The starting design is a nanobody modelled against a nuclear transport factor 2 family protein from Clostridia. Its CDR3 loop lies across a helix and pairs with a strand of the target, while CDR1 and CDR2 cover the end of that helix and a neighbouring patch.

Target sequence: MKIQEVLLNYIKGTYESHIPLLRSCFHESAKMTGYLGDTLVDGTPEPFFEDMASGPSMALGKEPYEAEIQFIHITGRTASAAVHETGFRGNTCLTDYFQLLKLEDGSWKIVSKTFTTTEQ

Starting nanobody: QVQLQESGGGLVQPGGSLRLSCAASGDISGFSVVGWYRQAPGHQRELVAVKSSDDWAKYTESVKGRFTISRDNARKMVYLQMNSLKPEDTAVYYCNAEVIELTGNRLRLKYYWGQGTQVTVSS

Structure prediction before any mutation:
Amino acid sequence: MKIQEVLLNYIKGTYESHIPLLRSCFHESAKMTGYLGDTLVDGTPEPFFEDMASGPSMALGKEPYEAEIQFIHITGRTASAAVHETGFRGNTCLTDYFQLLKLEDGSWKIVSKTFTTTEQ
Amino acid sequence: QVQLQESGGGLVQPGGSLRLSCAASGDISGFSVVGWYRQAPGHQRELVAVKSSDDWAKYTESVKGRFTISRDNARKMVYLQMNSLKPEDTAVYYCNAEVIELTGNRLRLKYYWGQGTQVTVSS
């Protein structure tokens, strides 16, 4: 499933701080908005890529990062998905909501990520 | 499935060098982390070195400056260059790889181990 592969690459890219792989999941015009605790984040994915690249990866540290696909709903060339992540950089948990489009070359790309940190 | 095969172990005098190799076979999914562990008789298996897909590497303190982990992603090979070997480096050395796999709806870390290669440092 191509969308599941995009989600796998997103989690793998995040875990490894593999910025080319992580960037490949996103459409060039993608938006990223959400809440880090109480702080609103509104922009593009680039600050997230920079943050992931700023130090050693979670993979190097053997951190217990895991994810669960909560749903994927596809309608034609559009899709919505949700992924719950645990163990992000220590103990942080998040839910990511994605909107995706299928491009002319048949690939799926994330055009929107809306997220929040969660207590678990 | 990933299978890992180590080679390059052997008997060497103190101060000598060895280069261990680890070839991956089976499923061609990428490795998230690769590494080397060792186990001496009567001891628990311990980390020696790990390397992520980036340029980052981490070593246990006792081997820093003497051992170098390297990775050839195109050939699915991992290496451990061991210099200035000491008797306390005597152990079975195991190659390890870590991948993220989708099982059902869960993206989980899975670990693969080689069978090990003996390194003996003795005068």
């Amino acid at each position: 499933m191509k969308i599941q592969e995009v989600l796998l690459n997103y989690i793998k890219g995040t875990y490894e701080s593999h910025i080319p792989l992580l960037r490949s999941c996103f459409h060039e015009s993608a938006k990223m908005t959400g809440y880090l605790g109480d702080t609103l984040v509104d922009g593009t994915p680039e600050p997230f890529f920079e943050d992931m690249a700023s130090g050693p990866s979670m993979a190097l540290g053997k951190e217990p990062y895991e994810a669960e696909i909560q749903f994927i709903h596809i309608t034609g060339r559009t899709a919505s998905a949700a992924v719950h992540e645990t163990g992000f950089r220590g103990n942080t948990c998040l839910t990511d909501y994605f909107q995706l489009l299928k491009l002319e070359d048949g690939s799926w790309k994330i055009v929107s990520k809306t997220f929040t940190t969660t207590e678990q | 499935q990933v299978q890992l095969q180590e080679s390059g172990g052997g008997l060497v005098q103190p101060g000598g060098s060895l280069r261990l190799s680890c070839a991956a076979s089976g499923d061609i999914s990428g490795f998230s982390v690769v590494g080397w562990y060792r186990q001496a008789p009567g001891h628990q298996r311990e980390l020696v070195a790990v390397k992520s897909s980036d340029d980052w590497a981490k070593y246990t303190e006792s081997v820093k400056g003497r051992f170098t982990i390297s990775r050839d992603n195109a050939r699915k090979m991992v290496y451990l260059q061991m210099n200035s070997l000491k008797p306390e480096d005597t152990a079975v050395y195991y190659c390890n790889a870590e991948v993220i796999e989708l099982t059902g709806n869960r993206l989980r870390l899975k670990y693969y181990w080689g069978q090990g290669t003996q390194v003996t440092v003795s005068s």

Numbering runs sequentially along each chain and follows no antibody scheme. In CDR3, I100 and L107 rest on target L8 and I11, E98 hydrogen-bonds to target Y15, and N105 and L107 pair with the backbone of target I69 and A67. Binder S32 and S53 hydrogen-bond to target E16, and binder W56 and K58 lie against target L60. All structures and outcomes here are model predictions, so experiments might show something different.

The first variant, V33->L in CDR1, ranks lower than the start. Valine sits against target A59, whereas leucine only grazes it, suggesting that the shorter side chain fits better. The start remains the incumbent, the best design so far, on which the next variant is built.

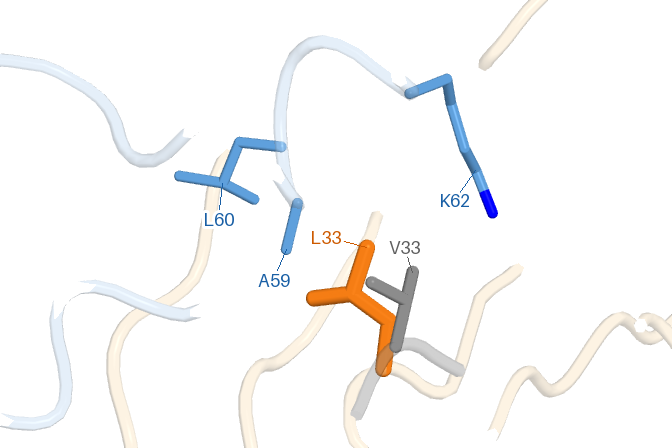
V33->L beside target A59, L60 and K62, with the old side chain gray, the new one orange and target residues blue. In every panel, a dashed line is a polar contact in that particular model; the text goes by what most predictions agree on, which may be fewer bonds.

With S32->D + E98->D + L107->M, spanning CDR1 and CDR3, computed binding goes down sharply. The original residues engage target E16, Y15 and the L8/I11 patch, and the variant has no reliable placement. An aspartate at 32 might repel target E16, but the three effects cannot be separated.

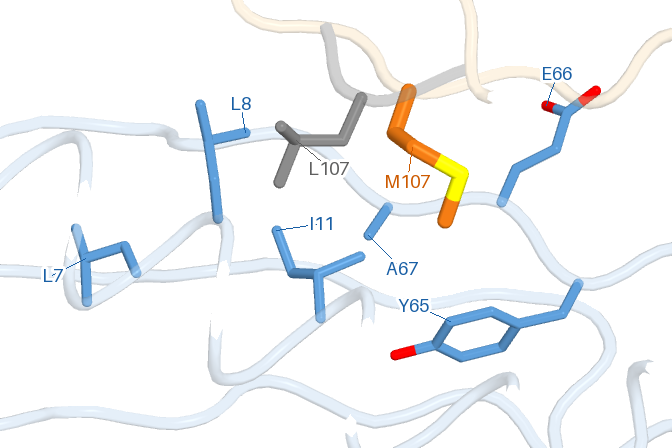
L107->M near target L8, I11 and A67.

S52->W in CDR2 comes out far behind in the prediction. Serine lies just within reach of target S57 and L60; with tryptophan, the arrangement of the complex becomes uncertain. The rigid double ring is probably too bulky for this space.

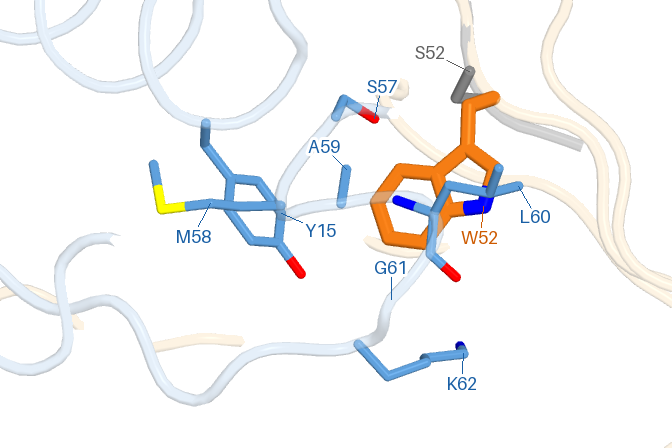
S52->W laid onto the earlier design's pose, near target Y15, S57 and L60.

The CDR2 replacement A57->T ranks lower. Alanine and threonine both merely brush target L60, so the contacts do not explain the loss.

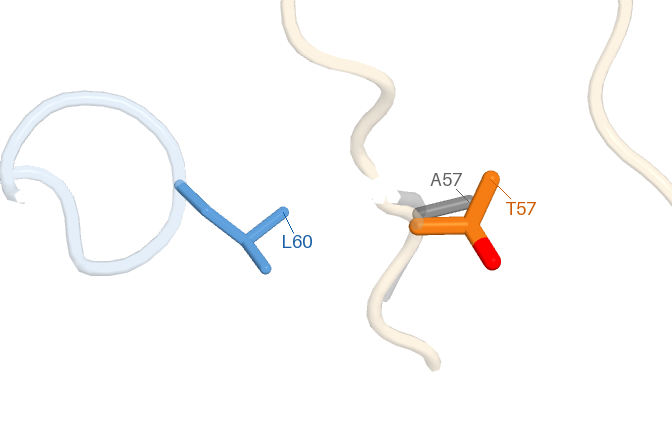
A57->T beside target L60.

For S53->L, also in CDR2, computed binding goes down steeply. Leucine cannot supply the hydrogen bond that serine gives target E16, and no dependable pose emerges. Putting hydrocarbon beside a carboxylate is a likely cost.

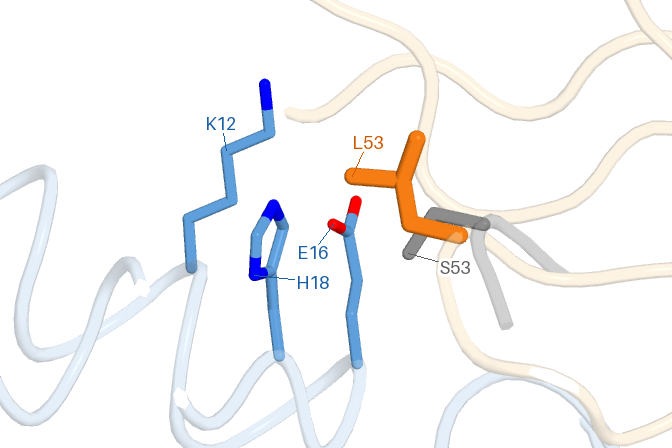
S53->L near target K12, E16 and H18.

K58->F in CDR2 ranks far lower. Lysine lies against target L60, but the phenylalanine variant cannot be placed with confidence. A flexible chain may follow this surface better than a rigid ring, even though the partner is hydrophobic.

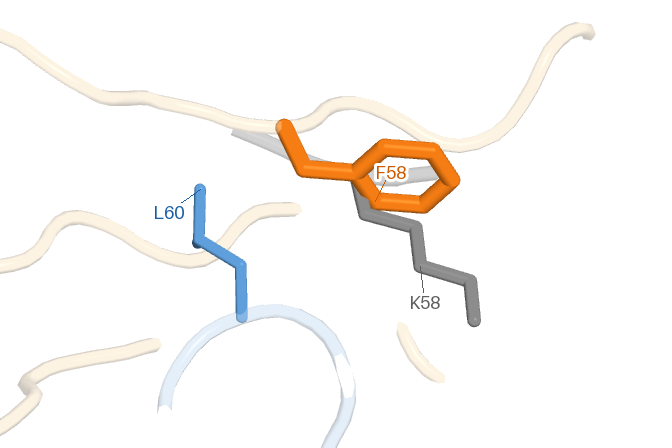
K58->F beside target L60.

D54->G, in the same loop, comes out behind in the prediction. Aspartate skims target E16, S17 and H18, while glycine keeps no consistent contact. Losing those light contacts, or loosening the backbone, could account for the result.

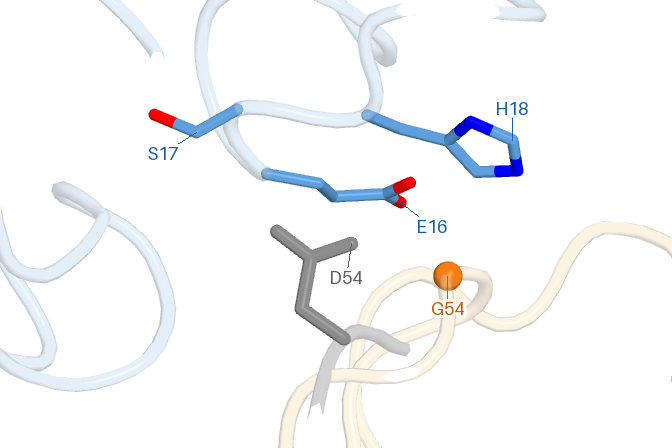
D54->G near target E16, S17 and H18.

Y111->D in CDR3 ranks higher. Tyrosine hardly reaches target K62, whereas aspartate forms a salt bridge with it. Binder E98 also settles against that lysine, and binder L109 meets target P64. The charge pairing appears to outweigh the losses, which include a hydrogen bond from framework Y37 to the same lysine. This variant becomes the incumbent.

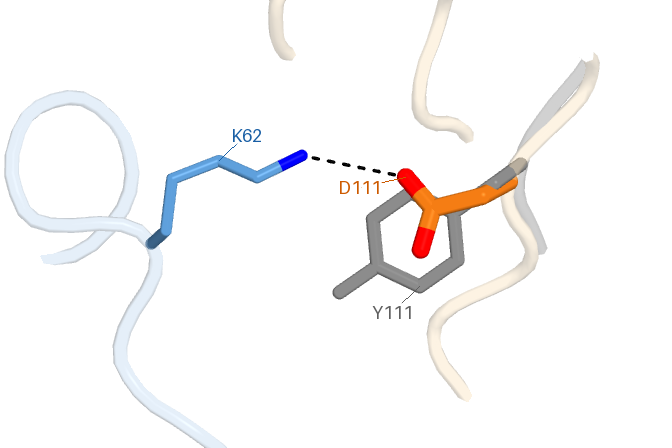
Y111->D beside target K62.

With F31->K + S53->D + E98->Y, one replacement in each CDR, computed binding goes down greatly. The nanobody shifts. Its K31 remains peripheral, D53 pairs with target K12 where serine bonded to target E16, and Y98 bonds to target E16, giving up the glutamate's polar links to target Y15 and K62. Binder G30 and S32 lose their hydrogen bonds too. The new contacts seem a poor exchange for the original network.

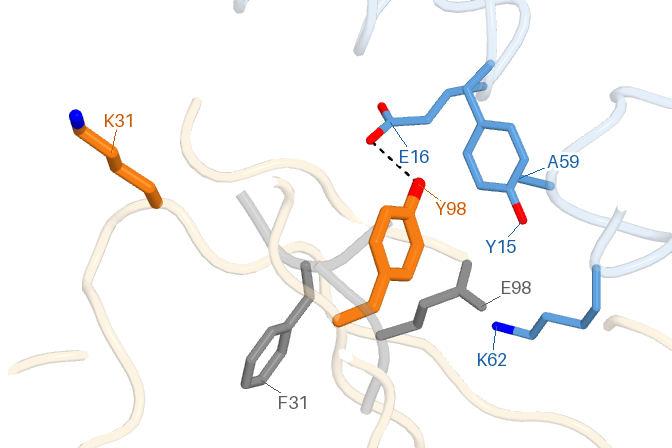
E98->Y + F31->K, with target Y15, E16, A59 and K62.

I100->L in CDR3 ranks about level with the incumbent and is not kept. Leucine still covers target L8, I11 and K12 but leaves target Y15, and binder E98 loses its packing against target K62. The helix face apparently accepts either branched hydrocarbon.

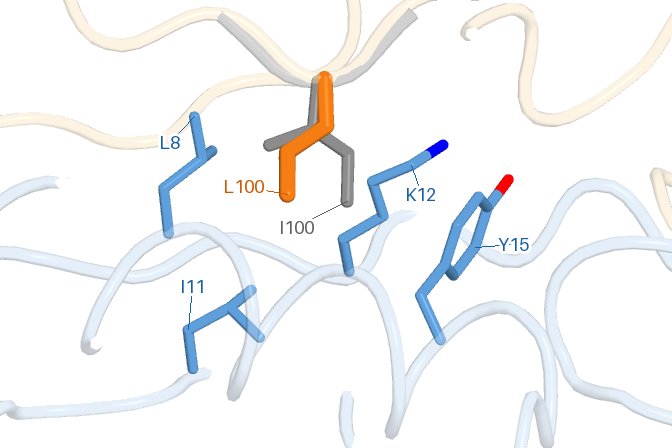
I100->L near target L8, I11, K12 and Y15.

F31->I + S52->D + E98->L, across all three loops, comes out behind in the prediction. Binder position 31 stays marginal, and D52 loses the contact that serine makes with target L60 in the incumbent. Binder L98 still touches target Y15 and K62 but can form neither the hydrogen bond nor the salt bridge. Binder G30 and S53 also lose hydrogen bonds, although Y37 regains one. The polar losses are a plausible cause, with no single replacement isolated.

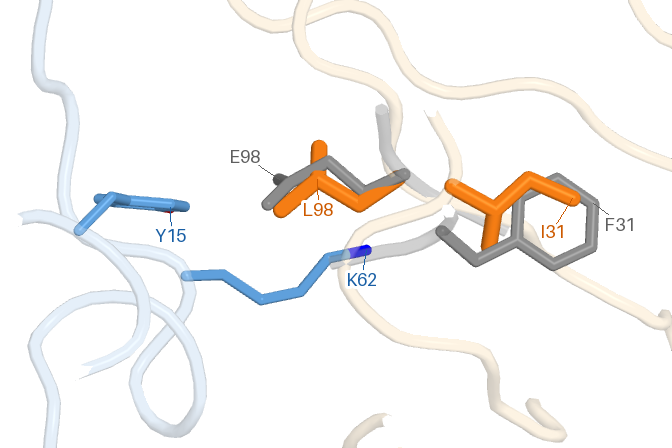
E98->L + F31->I, with target Y15 and K62.

The variant V33->D + V50->W + S52->L, in CDR1 and CDR2, ranks much lower. The original side chains face target A59, L60 and K62, and the variant yields no trustworthy pose. Adding a charge and two larger groups may overcrowd this largely nonpolar patch.

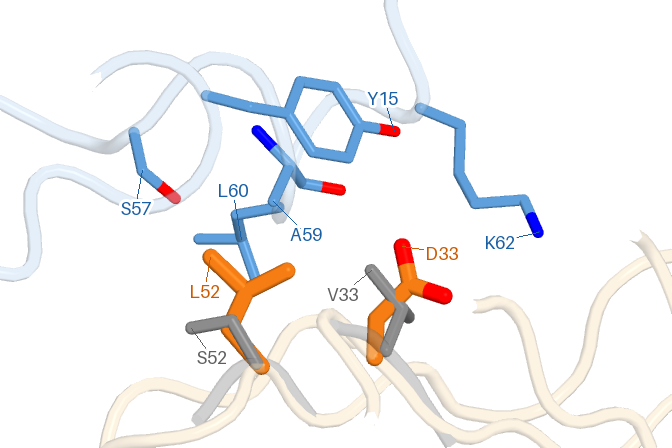
V33->D + S52->L laid onto the earlier design's pose, near target S57, A59, L60 and K62.

With L109->P in CDR3, computed binding goes up. Proline keeps the contact with target Y15 and gives up target P64. Binder W56 and L107 gain contacts with target P56 and I69, respectively, while binder E98, I100 and R106 lose some packing. Since the contacts show no clear net gain, proline may help by stiffening the loop in a suitable shape. The new incumbent carries P109 and D111.

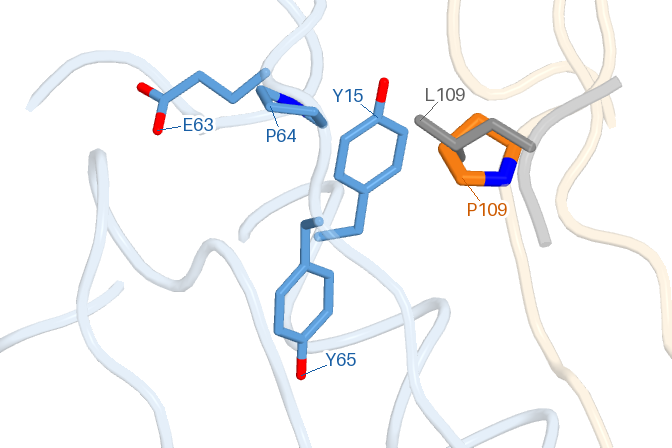
L109->P near target Y15, E63, P64 and Y65.

The CDR3 variant L107->I + R108->D + P109->R ranks lower. Binder I107 preserves the backbone pairing with target A67, and R109 gains a salt bridge to target E66 and hydrogen bonds to the nearby target backbone. However, binder D108 puts a negative charge beside target E66, where arginine had paired with it, and binder E98 loses its salt bridge to target K62. These costs, perhaps with the loss of proline's rigidity, seem to outweigh the added bonds.

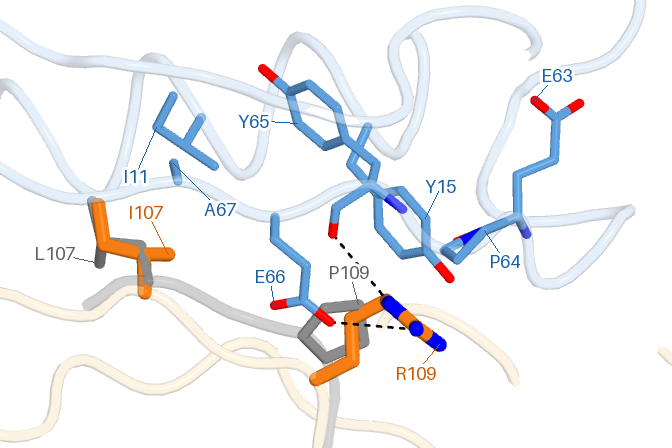
L107->I + P109->R near target I11, Y15, E66 and A67.

F31->I + S52->Q + I100->L, again one per loop, comes out ahead in the prediction. Binder Q52 trades serine's contact with target L60 for hydrogen bonds to target S57 and the backbone of target E16, while binder V50 takes up packing against L60. Binder L100 meets target I11 in place of L8, which binder L102 now covers, and I31 stays peripheral. Glutamine is a tempting explanation, given that I100->L alone made little difference earlier, but no variant isolates it. All three replacements enter the incumbent.

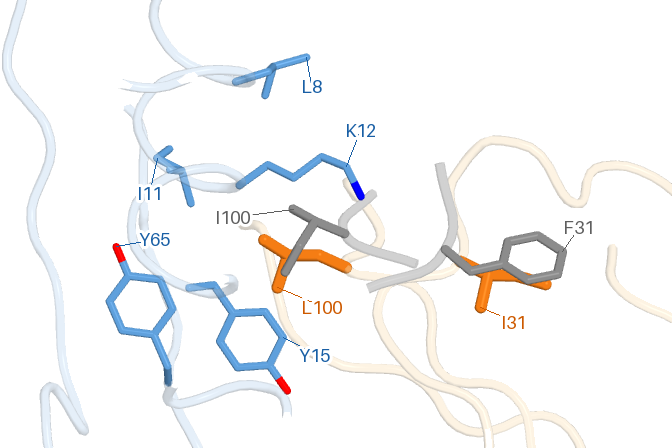
I100->L + F31->I, with target L8, I11, K12 and Y15.

S32->Q in CDR1 ranks far lower. Glutamine still lies against target Y15 and E16, but serine's hydrogen bond to E16 disappears, as does the bond from the backbone of binder G30 to target K12. The longer side chain probably disturbs the loop's close approach.

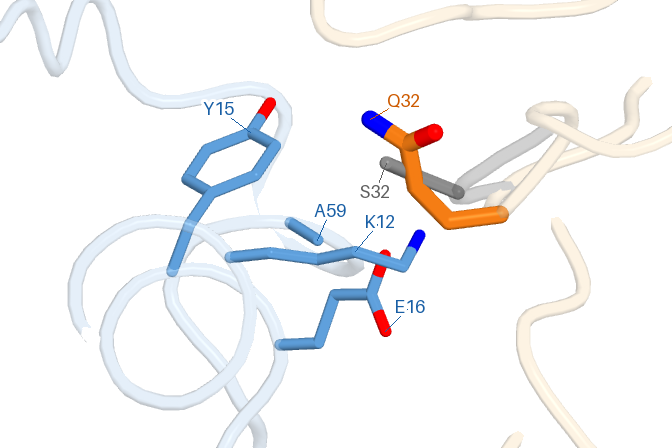
S32->Q near target K12, Y15, E16 and A59.

The best design overall carries F31->I + S52->Q + I100->L + L109->P + Y111->D. It ranks far higher than the start, and its interface is predicted with confidence.

Final nanobody: QVQLQESGGGLVQPGGSLRLSCAASGDISGISVVGWYRQAPGHQRELVAVKQSDDWAKYTESVKGRFTISRDNARKMVYLQMNSLKPEDTAVYYCNAEVLELTGNRLRPKDYWGQGTQVTVSS

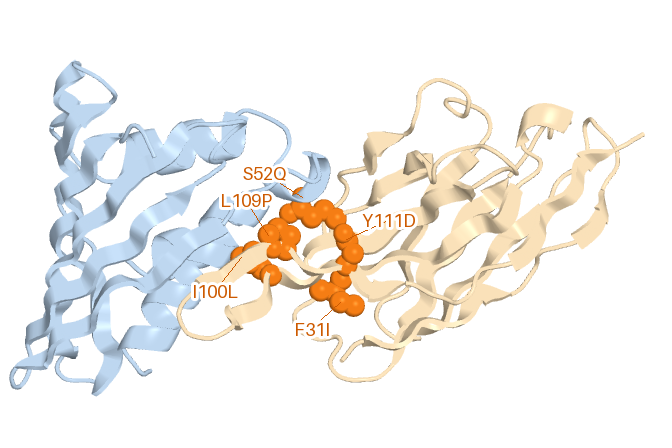
The whole final complex, with the target pale blue, the binder pale orange and side chains that differ from the start as orange spheres.

Against this target, the predictions favor a CDR3 that pairs with the target strand through binder positions 105 and 107 and covers target L8 and I11 with aliphatic side chains at 100, 102 and 107. They favor proline at 109 against target Y15, with complementary charges on either side: binder E98 and D111 for target K62, and binder R106 and R108 for target E66 and E68. In the other loops, they favor serines at 32 and 53, near target E16, and valine at 33 against target A59. Binder V50, W56 and K58 surround target L60, and a flexible, neutral glutamine suits position 52, at least alongside its companion replacements.

The predictions disfavor large rings at binder positions 52 and 58, longer side chains at 32, 33 and 53, glycine at 54 and threonine at 57. On the weaker evidence of combined replacements, they also argue against placing an acid beside target E66 or giving up the binder's glutamate at 98.